Student: The target is a plasmid stabilization protein from Alphaproteobacteria: MKLRYTPRAAQDLIGIAEYVREQSPQGALRVRAAILESLQNLVRFPRLGRPPKVEGVRKLVTRRYPYLIYYTLDEEAGEVVILTIQHPAQAREHSDA
The starting antibody Fv is: VH: EVQLVESGAEVKKPGSSVKVSCKASGDTFTKYAVSWVRQAPGQGLEWMGGIIPRKGKTNYAQKFQGRVTITADESTSTAYMELSSLRSEDTAVYYCARSDLIFMFRVELDENDFVWGQGTTVTVSS VL: QSALTQPASVSGSLGQSVTISCTGSSSNNLGDKIVSWYQQHPGKAPNLMIYDGLRPSGVSNRFSGSKSGNTASLTISGLQAEDEADYYCSSWDGDNIGVFGGGTKLTVL

Folding the sequences together gives this model.
Amino acid sequence: MKLRYTPRAAQDLIGIAEYVREQSPQGALRVRAAILESLQNLVRFPRLGRPPKVEGVRKLVTRRYPYLIYYTLDEEAGEVVILTIQHPAQAREHSDA
Amino acid sequence: EVQLVESGAEVKKPGSSVKVSCKASGDTFTKYAVSWVRQAPGQGLEWMGGIIPRKGKTNYAQKFQGRVTITADESTSTAYMELSSLRSEDTAVYYCARSDLIFMFRVELDENDFVWGQGTTVTVSS
Amino acid sequence: QSALTQPASVSGSLGQSVTISCTGSSSNNLGDKIVSWYQQHPGKAPNLMIYDGLRPSGVSNRFSGSKSGNTASLTISGLQAEDEADYYCSSWDGDNIGVFGGGTKLTVL
């Protein structure tokens, strides 16, 4: 399947990268690698995330860095649609200040 | 589709400044990063610096710190690179390049996700 | 930024495979870094061939990139005359485009 980011997910990824670079430039590359590993796995195995509790919305937690990837499947378009990527509340709240 | 159009060739005297423009047609710069790379005759590619226009964030190669200023005008979708105190070794072709801000997170690439300008020749001669 | 080391030149015959290496320094290892490869024909702007092992859709599948430890490699299979060009590796040390290697001239025999 193909992967598509919503505008919100794209903004979340930019924010994550900028925040981690401010804390540790090399840490940004590690977070990138963890997120990309999960996204590549979703392209190959779209149902890998937890079954939806909200209509159509699935959740996957990245390894080592507990980012939450929320996504839907658009099976007609053959797409995995990334809705948002959230950092743990404390770190995200700091990043968004 | 985005295309980058750079300003025309320049001939400058030592000690002066040059300002090269890079205009994007299509999307705005609010979602993109712009980088500047130069190439002296017969030499390799050399990264100079870049800007994220949406945030006004700049980053410069240490070699050019203090001589280069990179700016952007979001209203015209144009980035600028100004190099001061020109010397003969600054004779080069100056390229701009653009990528979207999520480029580093793409799992598939399209040929248009990363775009170069055609280059601006700057000649520094007395 | 630490220099990236590339051979000054490589050559290969039509139809052969060639590999161009890019090595980081001991203090600036390529291990976790994003490595890109650019092709440049004379008088033209560079063209992105490989980004972190990914090939843009318009780039021939004869081009592939890999990385092992402190060495990245660009492999070109089935060499063609138009592959004769300069090739640059780059590592990400900042926003979007990083430090370049010195470049490798590929000659097709």
């Amino acid at each position: 399947m193909k992967l598509r980011y919503t505008p919100r997910a794209a903004q979340d990824l930019i924010g994550i990268a900028e925040y981690v670079r401010e804390q540790s430039p090399q840490g940004a590359l590690r977070v990138r690698a963890a997120i990309l590993e999960s996204l590549q796995n979703l392209v190959r195995f779209p149902r890998l995330g937890r079954p939806p509790k909200v209509e159509g919305v699935r959740k996957l937690v990245t390894r080592r860095y507990p980012y939450l990837i929320y996504y839907t499947l658009d099976e007609e378009a053959g797409e995995v649609v990334i809705l948002t990527i959230q950092h743990p509340a404390q770190a995200r709240e700091h990043s968004d200040a | 589709e985005v295309q980058l159009v750079e300003s025309g060739a320049e001939v400058k005297k030592p000690g002066s400044s040059v300002k090269v423009s890079c205009k994007a047609s299509g999307d705005t710069f609010t979602k993109y990063a712009v980088s500047w790379v130069r190439q002296a005759p017969g030499q390799g590619l050399e990264w100079m610096g870049g800007i994220i226009p949406r945030k006004g964030k700049t980053n410069y190669a240490q070699k050019f710190q203090g001589r280069v200023t990179i700016t952007a005008d979001e209203s015209t979708s144009t980035a600028y690179m100004e190099l001061s105190s020109l010397r003969s070794e600054d004779t080069a072709v100056y390229y701009c390049a653009r990528s979207d801000l999520i480029f580093m997170f793409r799992v598939e690439l399209d040929e248009n996700d990363f775009v170069w300008g055609q280059g601006t020749t700057v000649t520094v001669s007395s | 930024q630490s220099a990236l080391t590339q051979p000054a030149s490589v050559s290969g015959s039509l139809g052969q495979s060639v590999t161009i290496s890019c090595t980081g320094s001991s203090s600036n290892n390529l291990g976790d870094k994003i490595v890109s490869w650019y092709q440049q024909h004379p008088g033209k702007a560079p063209n992105l061939m490989i980004y972190d092992g990914l090939r843009p859709s318009g780039v021939s599948n004869r081009f592939s990139g890999s990385k092992s430890g402190n060495t990245a490699s660009l492999t070109i299979s089935g060499l063609q005359a138009e592959d004769e060009a300069d090739y640059y590796c780059s590592s990400w040390d900042g926003d979007n485009i990083g430090v370049f290697g010195g470049g490798t001239k590929l000659t097709v025999l």
All structures and binding effects here are predicted by computer, not measured in a laboratory.

Numbering sequentially along each chain, with HC for heavy and LC for light, what do HC L101->F and LC D52->E do?

Tutor: Predicted affinity is lower, so the starting design remains the incumbent. The phenylalanine keeps leucine's contact with target I14 and reaches target E18 and R21, while the glutamate preserves a salt bridge to target R32. Elsewhere, LC G94 gains a backbone hydrogen bond to target R21, but LC W92 loses target L29. Neither change can be blamed alone.

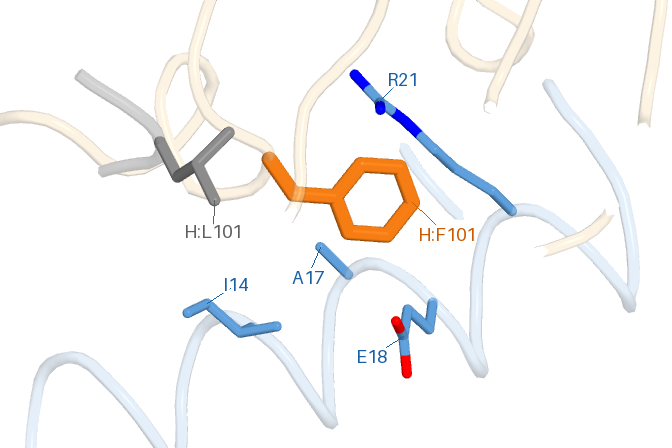
HC L101->F, with the old side chain gray, the new one orange, and target I14, A17, E18 and R21 blue. Dashes in these pictures mark polar contacts in a single prediction; only those that persist from model to model count as bonds in the text.

Student: What about HC R106->T with HC E108->W?

Tutor: Computed binding goes down sharply. The original residues only graze the target, HC R106 at target L36 and HC E108 at target M1 and K2. The mutant cannot be placed reliably, so contacts offer no explanation.

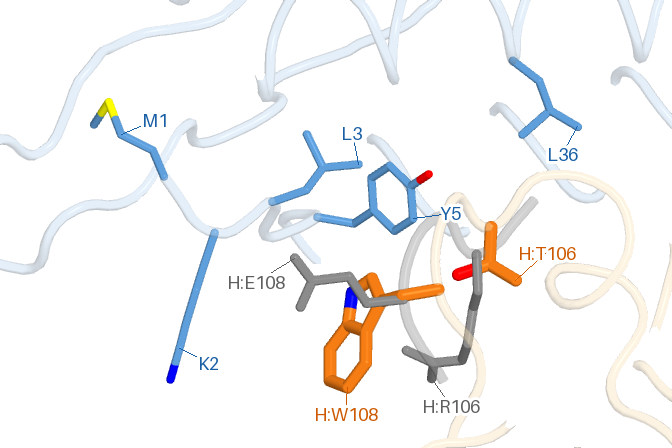
HC R106->T and HC E108->W beside target M1, K2, L3, Y5 and L36.

Student: And HC K31->N with HC V107->L?

Tutor: Predicted affinity is higher, and both changes enter the incumbent. Leucine lies against target L3, L39 and Q40 as valine does, and its extra carbon may fill that largely hydrophobic patch better. The asparagine brushes target Q11, where lysine has no stable contact, so either change could contribute.

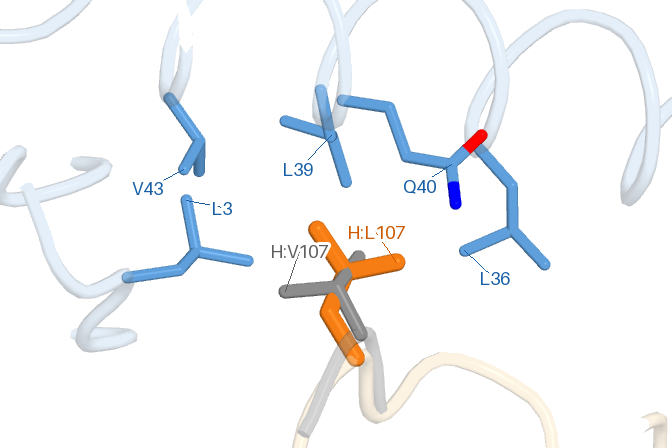
HC V107->L among target L3, L36, L39, Q40 and V43.

Student: How does a mutant with HC L101->P, HC I102->L, HC M104->Y and LC D95->S fare?

Tutor: Its computed binding goes down. HC P101 still meets target I14, HC L102 adds target L13, HC Y104 adds target A17, and LC S95 loses a faint touch on target P25. These contacts do not explain the decline, though proline might constrain the HC CDR3 loop unfavorably.

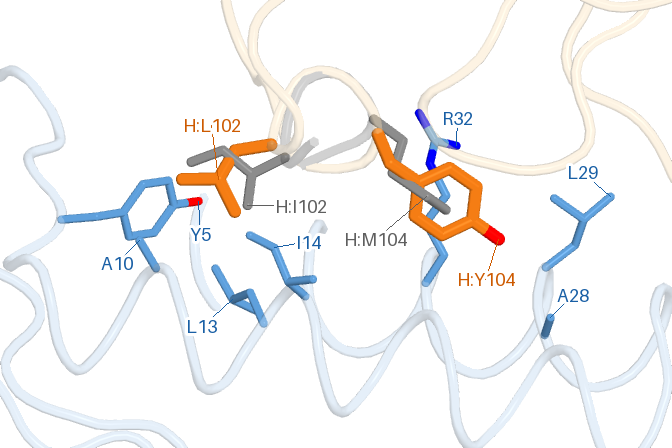
HC I102->L and HC M104->Y near target Y5, A10, L13, I14 and R32.

Student: What if LC D95->S is paired with HC K55->A?

Tutor: Predicted affinity is about the same, and the incumbent stays. Alanine gives up lysine's packing against target E18, and serine again lets go of target P25. Neither contact seems essential here.

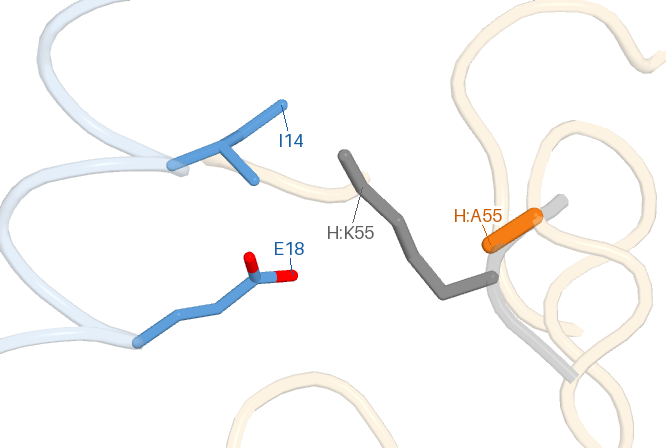
HC K55->A beside target I14 and E18.

Student: What does HC L107->W do alone?

Tutor: It makes predicted affinity much lower. Tryptophan retains target L3, L39 and Q40 and adds target L36 and V43, while HC I102 shifts from target I14 to L13. The bulky ring probably overfills the patch and displaces the loop, so touching more residues need not mean fitting better.

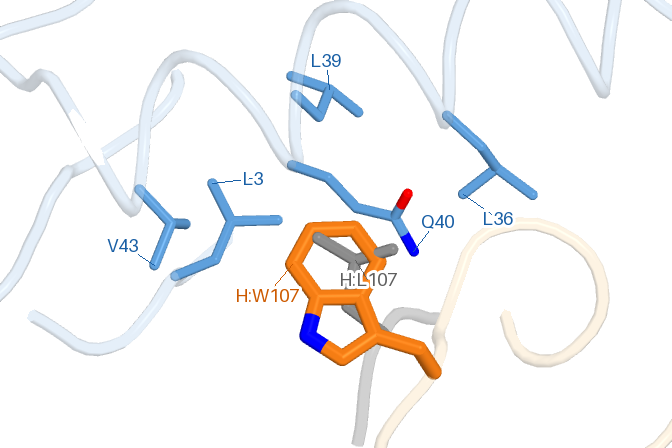
HC L107->W among target L3, L36, L39, Q40 and V43.

Student: And LC D93->A with LC G94->S?

Tutor: Computed binding holds roughly level, so neither is kept. Alanine skims target L29 just as aspartate does. Serine trades glycine's backbone hydrogen bond to target R21 for a light touch, a loss that a new salt bridge between LC D32 and target R30 may offset.

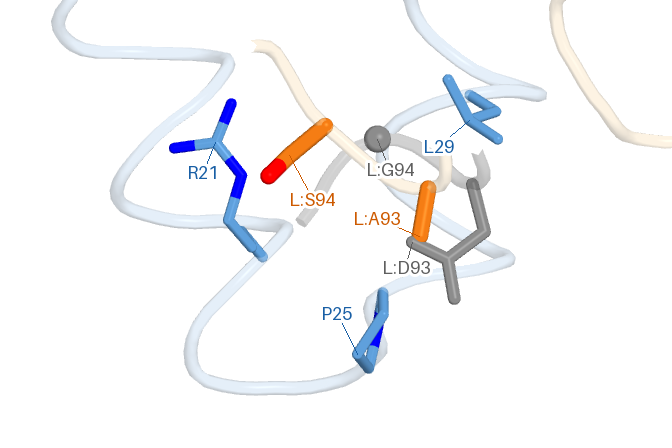
LC D93->A and LC G94->S near target R21, P25 and L29.

Student: What comes of HC N31->H, HC K57->Y, HC M104->Y and LC D95->M together?

Tutor: Computed binding goes up, and all four are carried forward. Where LC D95 only grazes target P25, methionine lies across target I14, A17 and E18. HC Y104 keeps the packing and backbone hydrogen bond with target R32 and adds target A17. HC H31 rests against target I14 instead of brushing target Q11.

HC Y57 makes no lasting contact, but a positive charge near target R21 is gone, and LC D93 now forms a salt bridge with that arginine. Better hydrophobic coverage and charge pairing are both plausible causes, with no single change isolated.

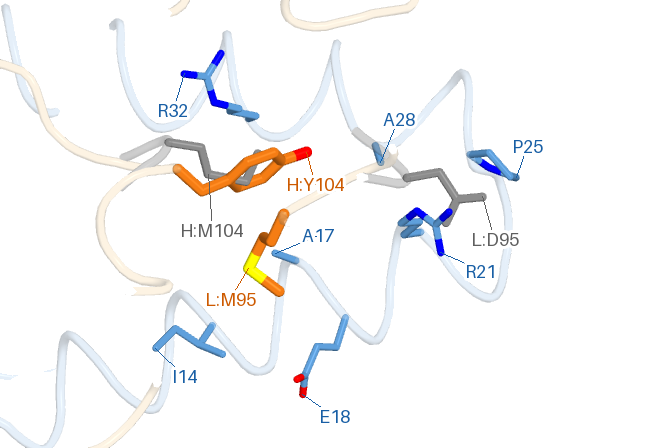
HC M104->Y and LC D95->M near target I14, A17, E18, P25 and R32.

Student: How about HC F103->M?

Tutor: Predicted affinity is higher, making this mutant the incumbent. Neither side chain touches the target consistently, so contacts do not account for the gain. An effect on loop shape is possible.

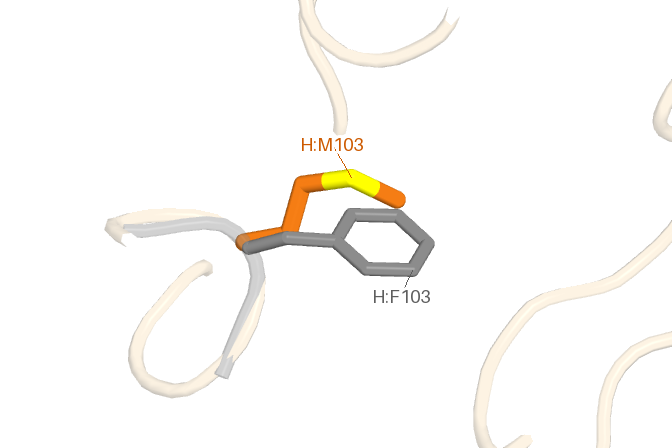
HC F103->M, with no target residue close enough to draw.

Student: And HC F105->L?

Tutor: Computed binding goes down steeply. Phenylalanine contacts target Y5, L13, A17, R32, I35 and L36, with a backbone hydrogen bond to target Y5. Leucine retains only target L13, R32 and I35, and the bridge from LC D93 to target R21 disappears too. This pocket apparently needs the broad aromatic ring to fill it.

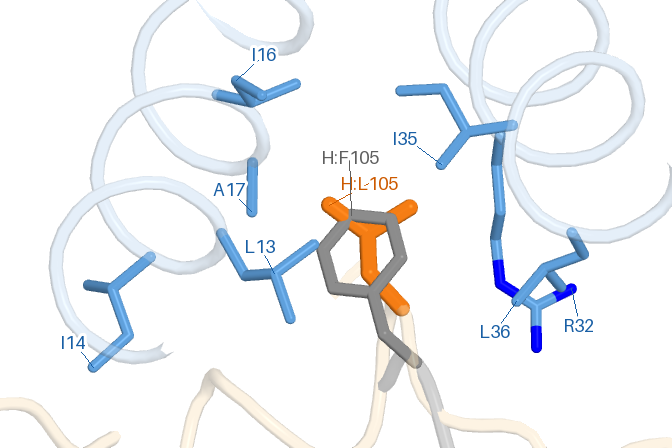
HC F105->L among target L13, A17, R32, I35 and L36.

Student: What happens with HC H31->N and LC D32->E?

Tutor: Predicted affinity is essentially unchanged, and the incumbent stands. Asparagine meets target I14 as histidine does. The glutamate stays peripheral, skimming target L29 but no longer target Q26. Histidine therefore seems replaceable at HC 31.

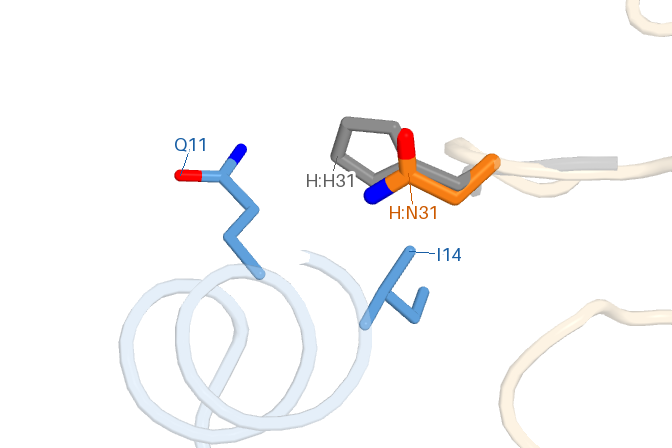
HC H31->N beside target Q11 and I14.

Student: What about HC I102->V, HC F105->I, LC D52->Q and LC D93->W?

Tutor: This mutant's predicted affinity is far lower. HC V102 keeps the same partners, but HC I105 loses target A17, R32 and L36 while gaining target L39. LC Q52 and LC W93 still touch target R32 and R21 respectively, but being neutral cannot form the salt bridges. Losing the ring and both charges probably matters, though their shares are unknown.

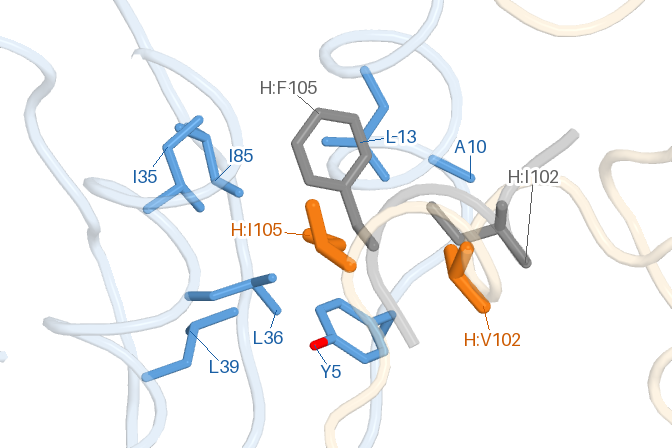
HC I102->V and HC F105->I near target Y5, A10, L13, I35, L36 and L39.

Student: And HC R106->I with LC M95->D?

Tutor: Computed binding goes down a long way. Isoleucine keeps arginine's slight contact with target L36, though not target Y5. Aspartate abandons methionine's patch at target I14, A17 and E18 and merely brushes target R21. A short acid probably suits hydrophobic surface beside a glutamate poorly, but the HC change may also cost something.

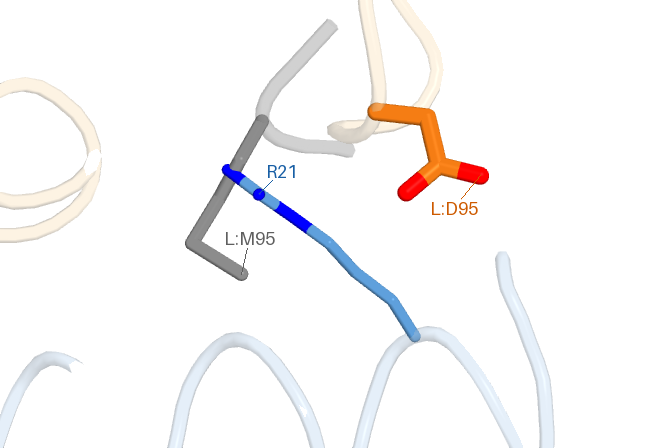
LC M95->D near target R21, with the old binder laid onto the new pose.

Student: How do HC I102->W and HC Y104->W fare?

Tutor: Predicted affinity is much lower. Both tryptophans keep the old partners, adding target I14 and A28 respectively. However, HC F105 loses its packing against target Y5 and R32, and LC M95 loses target I14. The larger rings may push their neighbors out of place.

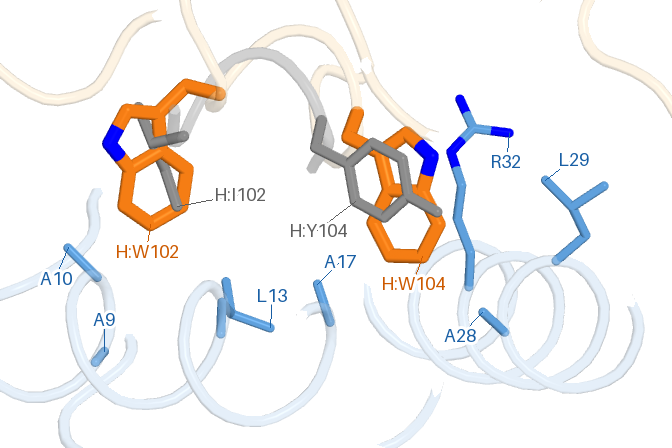
HC I102->W and HC Y104->W near target A10, L13, A17, A28 and R32.

Student: What does LC I34->L do?

Tutor: Computed binding stays about where it is, so isoleucine remains. Leucine keeps target R32 and adds target L29, while HC F105 loses its packing against target Y5. Either of these similarly sized aliphatic residues seems acceptable.

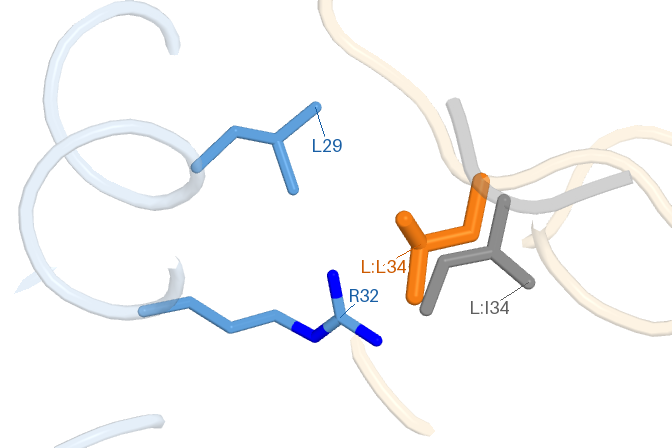
LC I34->L beside target L29 and R32.

Student: And HC Y104->F with LC D93->N?

Tutor: Predicted affinity is lower. Phenylalanine preserves tyrosine's contacts with target A17 and R32 and adds target A28. Asparagine loses the salt bridge to target R21 and just grazes target P25, and the bridge between HC K55 and target E18 also goes. Lost charge pairing is a plausible cause, but the missing hydroxyl cannot be excluded.

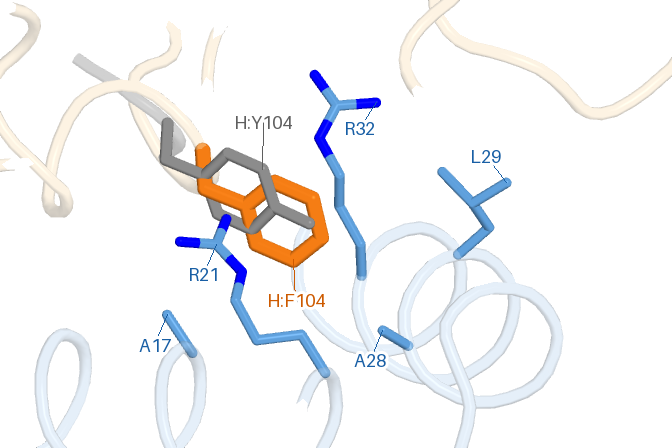
HC Y104->F among target A17, R21, A28, L29 and R32.

Student: What about HC R106->F?

Tutor: Computed binding goes down, so arginine stays. Phenylalanine settles against target Y5, whereas arginine only skims target Y5 and L36. That closer contact does not explain the loss; arginine may help through its charge or by supporting the loop.

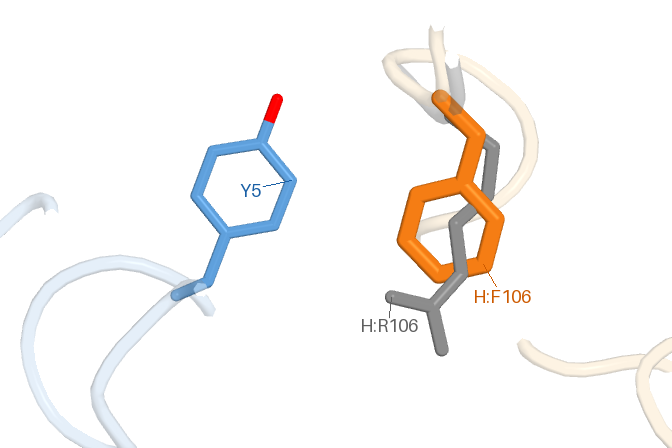
HC R106->F beside target Y5.

Student: Which design comes out best overall?

Tutor: The incumbent carrying HC K31->H, HC K57->Y, HC F103->M, HC M104->Y, HC V107->L and LC D95->M, whose predicted affinity is far higher than the starting design's. Its sequence is: VH: EVQLVESGAEVKKPGSSVKVSCKASGDTFTHYAVSWVRQAPGQGLEWMGGIIPRKGYTNYAQKFQGRVTITADESTSTAYMELSSLRSEDTAVYYCARSDLIMYFRLELDENDFVWGQGTTVTVSS VL: QSALTQPASVSGSLGQSVTISCTGSSSNNLGDKIVSWYQQHPGKAPNLMIYDGLRPSGVSNRFSGSKSGNTASLTISGLQAEDEADYYCSSWDGMNIGVFGGGTKLTVL

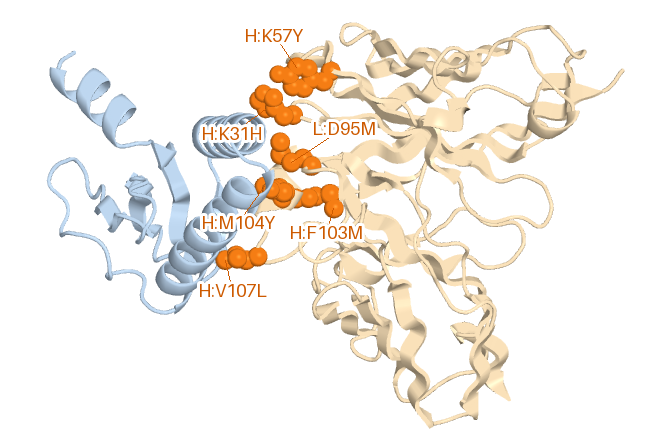
The whole final complex, with the target pale blue, the binder pale orange, and side chains that differ from the start as orange spheres.

Student: So what does this target want from a binder?

Tutor: The predictions favor a hydrophobic HC CDR3 sized to fit the target's helices and adjoining strand. Its center is phenylalanine at HC 105, among target Y5, L13, A17, R32 and I35. Around it, the favored combination has isoleucine at HC 102, tyrosine at HC 104, and leucines at HC 101 and HC 107, with methionine at LC 95 covering target I14 and A17.

Aspartates at LC 52 and LC 93 pair with target R32 and R21, though the evidence for them comes from combined changes. The predictions also favor methionine at HC 103 and arginine at HC 106 over phenylalanine, despite little direct contact.

They argue against shrinking HC 105 to an aliphatic residue, neutralizing those aspartates, and placing tryptophan at HC 107 or at HC 102 and HC 104 together.